# Redesigning a nanobody against a prophage protein, one replacement at a time

Target, a prophage protein from Lactobacillaceae: MKYRKTELVDAEQFDGSDEMAKKYKMLELLPFAGNWSINTFQGEVYVHVGDWIATSVDGEHWPIADDVFKRTYEPVEEK

Starting design, a nanobody: QVQLVESGGGVVQPGRSLRLSCAASGSLLDFDSIGWYRQAPGKQRELVASIDVASGVPNYADSVKGRFTISRDNSKNTMYLQMNSLKPEDTAVYYCYALKIIGIILGNLLLRFYWGQGTQVTVSS

Every structure and every binding outcome below is computed; nothing here has been measured in the laboratory.

## L111→F

The starting design is the first parent, meaning the best design so far, on which each mutant is built. Residues are numbered sequentially along each chain. The first replacement is in the binder's CDR3, where L111 pairs backbone to backbone with target E44 and rests its side chain against E44 and Y46, on a target strand.

The predicted outcome of L111→F is a loss of binding to the target. The model does not settle F111 in a trustworthy position, so its new contacts cannot be read. Phenylalanine is greasy like leucine but larger, and the extra bulk may be what this spot does not accommodate. The starting design remains the parent.

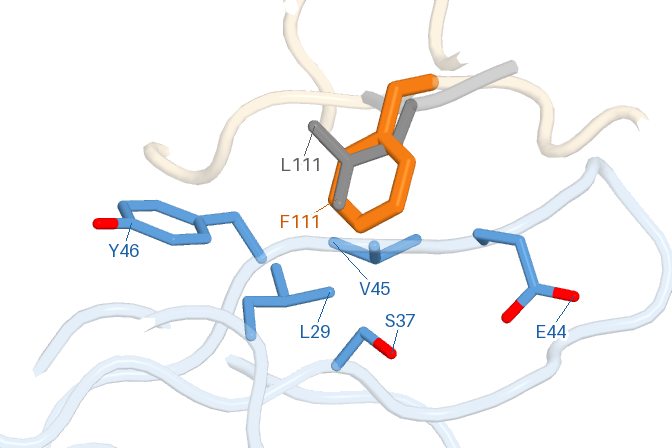
Close-up of L111→F, with the old side chain in gray, the new one in orange and target residues including E44 and Y46 in blue. Dashes in these pictures mark polar contacts in a single prediction; some don't hold up in repeat predictions, and the text doesn't count them.

## G107→H and N108→Q

Two neighbors in CDR3 change together. In the parent, G107 only grazes target A65, while N108 sits against V45 and P63, which lie on two target strands.

By the model's reckoning, this mutant is about as good a binder as the parent. Q108 keeps the contacts with V45 and P63, and H107 finds no lasting partner on the target. Elsewhere, binder N59 loses P31 and I105 loses V45. Asparagine and glutamine carry the same polar group, which probably helps explain why so little changes. The parent stays as it is.

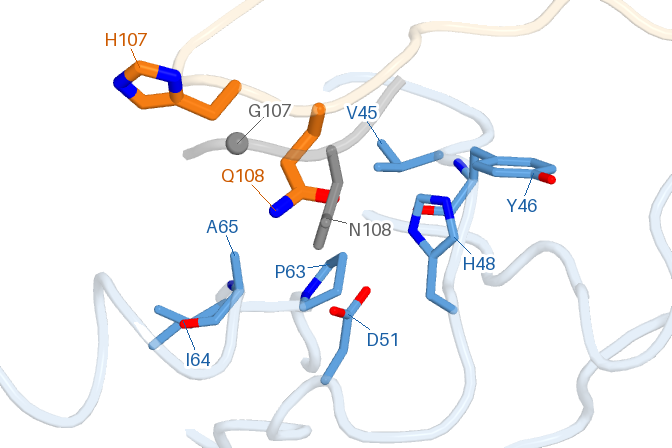
Close-up of G107→H and N108→Q, with target residues including V45, P63 and A65.

## N108→H and L109→E

Position 108 changes again, this time with its neighbor. N108 touches target V45 and P63; L109 pairs backbone to backbone with Y46 and lies against it.

Next to the parent, this mutant is predicted to bind the target better. H108 now reaches V45, P63, I64 and A65 and forms a hydrogen bond with D51. E109 keeps both of the old contacts with Y46, while I105 loses V45. The polar histidine probably suits the acidic D51, but the two replacements arrive together, so the share owed to E109 is unknown. Both are carried forward in the new parent.

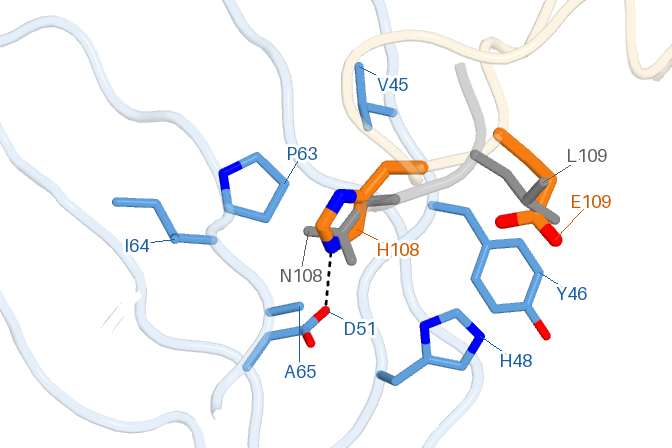
Close-up of N108→H and L109→E, with target residues including Y46, D51, P63 and I64.

## E109→G and L110→H

E109, just introduced, pairs with the backbone of target Y46 and touches its side chain. Next to it, L110 sits against G43, in a target loop.

The predicted outcome of this pair is a loss of binding to the target. Neither new residue has a reliable modelled position. G109 has no side chain to lay against Y46, and H110 is more polar than the leucine it replaces; either could contribute, and the pair cannot say which matters more. The parent keeps E109 and L110.

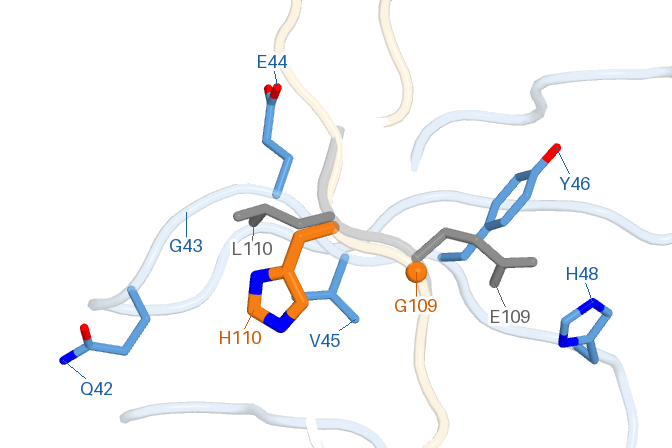
Close-up of E109→G and L110→H, with target residues including G43 and Y46.

## L99→G and L110→F

Both positions are in CDR3. L99 makes only slight contact with target L29, and L110 rests against G43.

By the model's reckoning, this mutant is a far weaker binder than the parent. Neither G99 nor F110 is placed with confidence. L99→G removes a whole greasy side chain, which may cost more than its slight target contact suggests, but the effect cannot be separated from that of F110. The parent is unchanged.

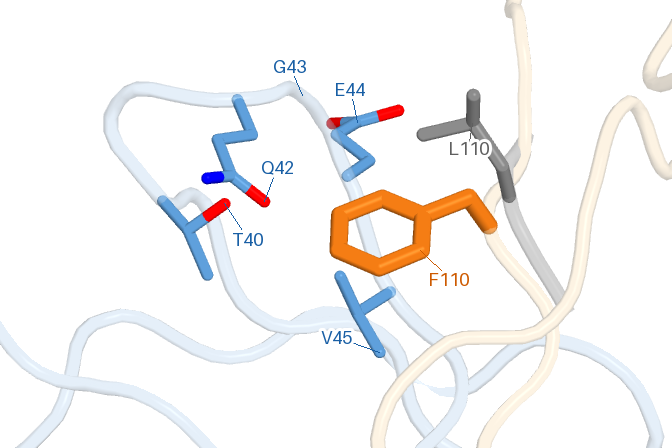
Close-up of L110→F, with target residues including Q42, G43 and E44.

## L110→R

Here L110 changes alone. In the parent it touches target G43.

Next to the parent, the L110→R mutant is predicted to bind the target worse. R110 gives up G43 and uses its side chain to hydrogen-bond the backbone of Q42. Meanwhile N59 loses P31 and F113 loses L27. A likely reading is that one new polar contact does not repay the greasy contacts that disappear. The parent keeps its leucine.

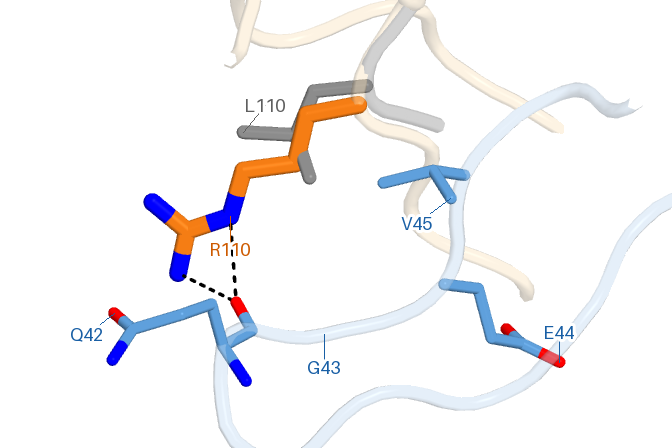
Close-up of L110→R, with target residues including Q42 and G43.

## L111→P

L111 pairs backbone to backbone with target E44 and covers part of E44 and Y46. The replacement is proline.

The predicted outcome of L111→P is a large loss of binding to the target. P111 has no dependable modelled position. Proline's ring stiffens the backbone, which may disturb the pairing with E44. The parent keeps L111.

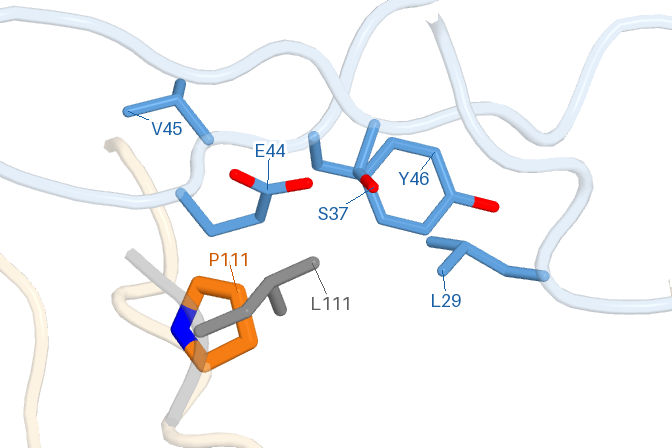
Close-up of L111→P, laid onto the earlier design's pose, with target residues including E44 and Y46.

## H108→W and L111→W

Two CDR3 residues become tryptophan. H108 touches V45, P63, I64 and A65 and hydrogen-bonds D51; L111 pairs with the backbone of E44 and touches E44 and Y46.

By the model's reckoning, this mutant is a far weaker binder than the parent. Neither tryptophan is placed reliably. Tryptophan is the bulkiest side chain, so crowding is a plausible cause, though the pair does not show at which position. The parent stands.

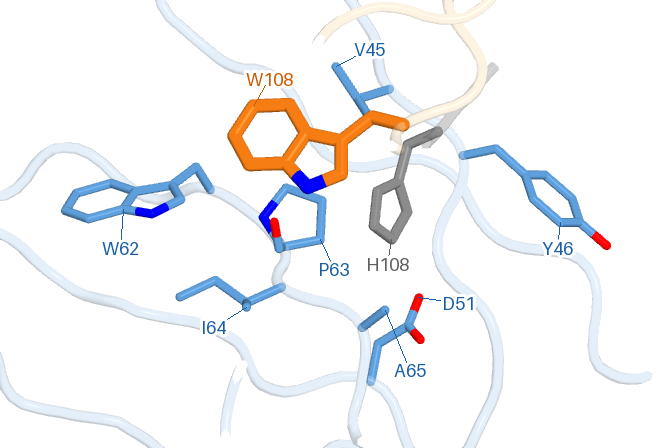
Close-up of H108→W, with target residues including V45, D51, P63 and I64.

## N59→V and F113→N

N59, in CDR2, touches target P31. F113, near the end of CDR3, lies against L27, L29 and E44.

Next to the parent, this mutant is predicted to bind the target far worse. Neither new residue has a confident position. N113 is smaller and more polar than phenylalanine, so it probably covers L27 and L29 less well, but V59 may also contribute. The parent keeps N59 and F113.

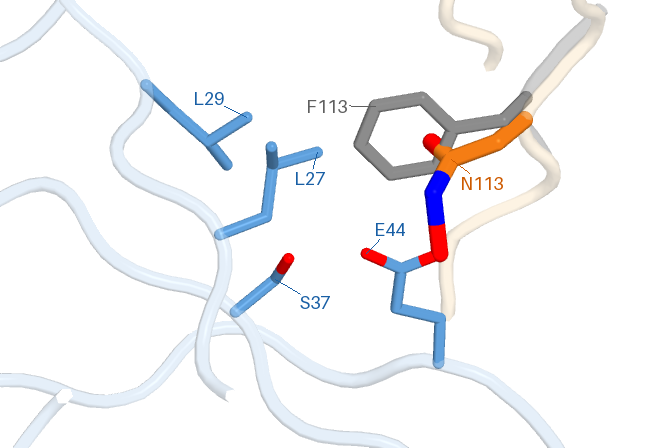
Close-up of F113→N, with target residues including L27, L29 and E44.

## L110→Y and L111→R

Two adjacent leucines change. L110 rests against target G43; L111 holds the backbone pairing with E44 and touches E44 and Y46.

The predicted outcome of this pair is a large loss of binding to the target. The model gives no trustworthy position for Y110 or R111. An arginine might look attractive beside the acidic E44, yet opposite charge alone does not appear to rescue this pair. Which replacement does more harm is unresolved. The parent is kept.

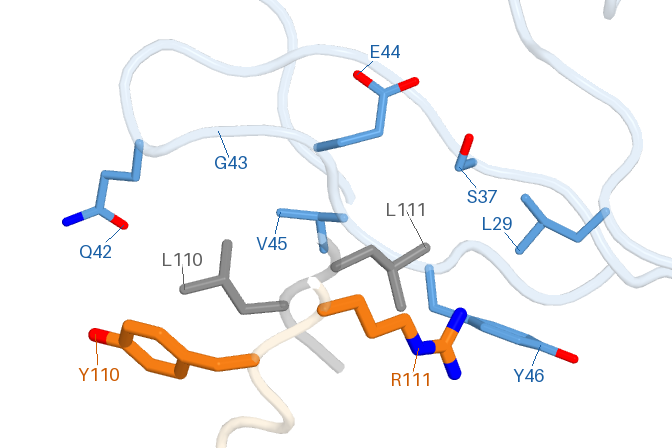
Close-up of L110→Y and L111→R, laid onto the earlier design's pose, with target residues including G43, E44 and Y46.

## H108→I

This replacement tests H108 alone. The histidine touches V45, P63, I64 and A65 and hydrogen-bonds D51.

By the model's reckoning, the H108→I mutant is a weaker binder than the parent. I108 has no reliable modelled position. Its side chain is greasy and cannot form a hydrogen bond with D51, which probably accounts for part of the loss. H108 stays in the parent.

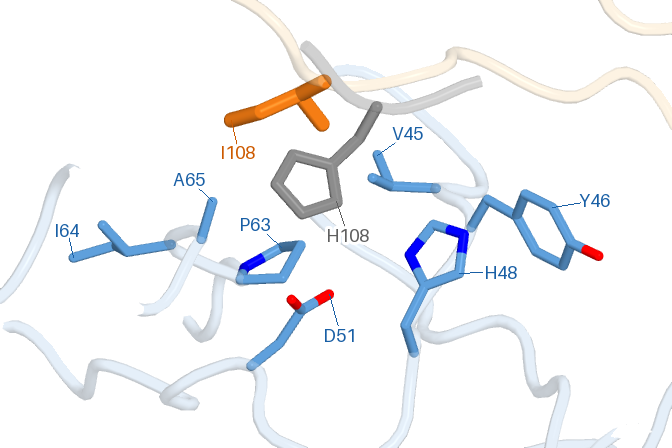
Close-up of H108→I, with target residues including V45, D51, P63 and I64.

## N59→Y and L111→R

N59 in CDR2 touches target P31, and L111 in CDR3 pairs with E44 while covering part of E44 and Y46.

Next to the parent, this mutant is predicted to bind the target far worse. Neither Y59 nor R111 is placed with confidence. Arginine swaps a greasy side chain for a charged one, a plausible cost beside Y46, but Y59 changes at the same time. The parent is unchanged.

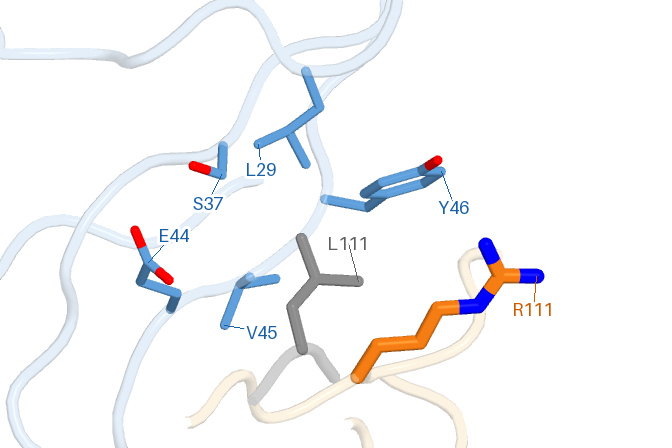
Close-up of L111→R, with target residues including E44, V45 and Y46.

## S33→Q and F113→R

S33, in CDR1, has no lasting contact with the target. F113 lies against target L27, L29 and E44.

The predicted outcome of this pair is a gain in binding to the target. Q33 grazes L29 and L30. R113 gives up the two leucines but keeps E44, now through a salt bridge, and I105 regains V45. Opposite charges meeting at E44 are the likeliest contribution, though Q33 may share the credit. Both replacements enter the new parent.

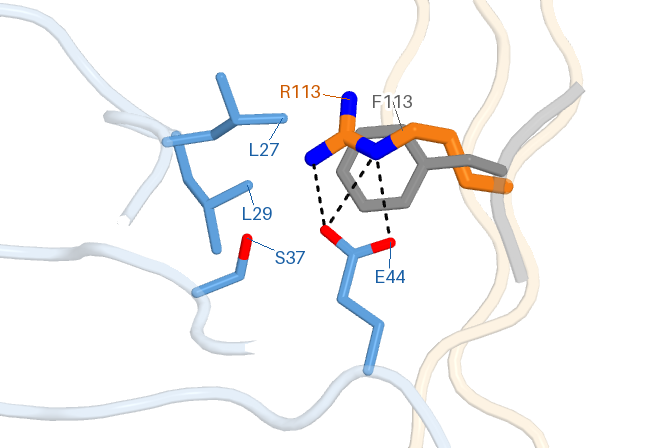
Close-up of F113→R, with target residues including L27, L29 and E44.

## S50→G

S50, in CDR2, makes slight contact with target L29 and L30. Glycine replaces it, leaving no side chain.

By the model's reckoning, the S50→G mutant is a stronger binder than the parent. G50 itself only brushes L30. The gains appear nearby: Q33's side chain hydrogen-bonds the backbone of L30, and N59 touches F32. The smaller residue may leave room for these contacts. G50 is carried forward in the new parent.

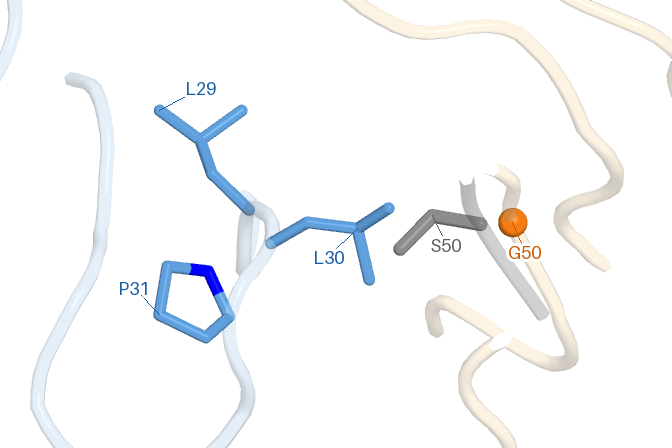
Close-up of S50→G, with target residues L29, L30 and P31.

## G50→Y and L99→A

G50 brushes target L30, and L99 makes slight contact with L29.

Next to the parent, this mutant is predicted to bind the target far worse. Neither new residue has a dependable position. Tyrosine is far larger than glycine, so crowding near L30 is a reasonable suspicion, but L99→A shortens a greasy side chain at the same time. The parent keeps G50 and L99.

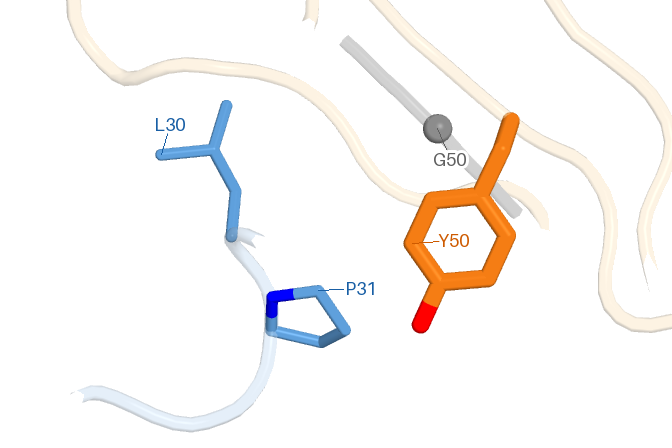
Close-up of G50→Y, with target residues L30 and P31.

## G50→S and H108→N

Both replacements restore the starting design's residues. G50 brushes target L30; H108 touches V45, P63, I64 and A65 and hydrogen-bonds D51.

The predicted outcome of this pair is a large loss of binding to the target. S50 now rests on L30. N108 still bonds D51, adds side-chain hydrogen bonds to the backbones of Y46 and A65, and touches P63. L106 gains I64 and a backbone pairing with A65, but Q44 loses K22, L47 loses E28 and N59 loses F32. Those losses may matter, yet the contacts do not fully explain so large a drop. The parent remains.

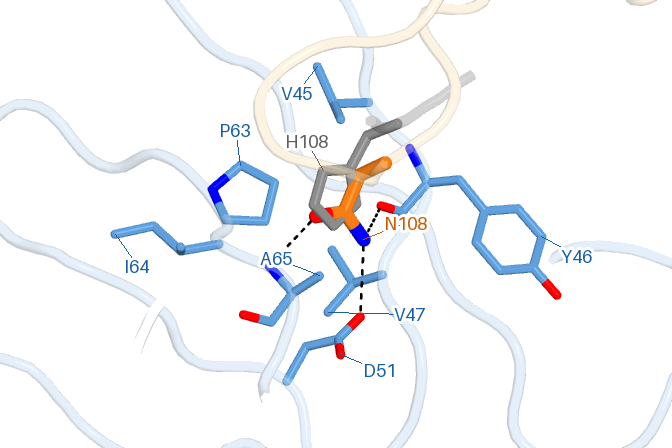
Close-up of H108→N, with target residues including Y46, D51, P63 and A65.

## The final design

The overall best is the S50→G mutant, predicted to bind far better than the starting design. It carries S33→Q, S50→G, N108→H, L109→E and F113→R.

Final design: QVQLVESGGGVVQPGRSLRLSCAASGSLLDFDQIGWYRQAPGKQRELVAGIDVASGVPNYADSVKGRFTISRDNSKNTMYLQMNSLKPEDTAVYYCYALKIIGIILGHELLRRYWGQGTQVTVSS

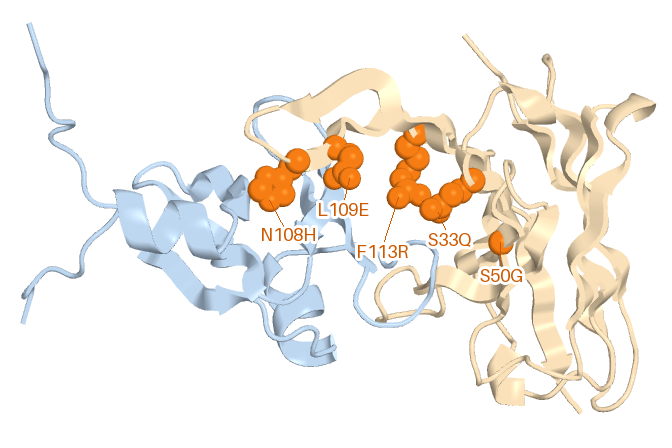
The whole final complex, with the target in pale blue, the binder in pale orange and the side chains that differ from the start as orange spheres.

## What this target wants from a binder

The predictions favor a CDR3 that runs along target residues G43 to Y46 and reaches D51 and P63 to A65. At 111, they favor leucine: phenylalanine and proline each lose binding alone, and tryptophan and arginine appear only in losing pairs. At 110, leucine is also preferred. Arginine alone is worse, and histidine, phenylalanine and tyrosine all fall in losing pairs.

Position 108 favors a polar side chain that can meet D51, with histidine the best choice seen. Isoleucine alone is worse, while tryptophan and a return to asparagine each come with a second change. Position 113 appears to favor a positive charge facing E44, although arginine arrived with Q33. That lesson does not carry over to 111, where arginine appears only in losing pairs. Glutamate at 109 is compatible with the Y46 contact, but its own benefit is untested.

Around target L27 to F32, the binder presents Y37, L47 and W115, mostly greasy or aromatic residues that were never varied. Beside them, glycine at 50 is favored over serine by a single replacement, and glutamine at 33 then reaches the backbone of L30. Asparagine at 59 and leucine at 99 look worth keeping, though each was changed only alongside another residue.

What to avoid, on these predictions, is bulk or proline at 111, loss of the leucine at 110, and a purely greasy side chain facing D51. A new contact is not enough by itself: R110 gains a hydrogen bond and still loses ground, so each replacement is best judged by what the whole interface keeps.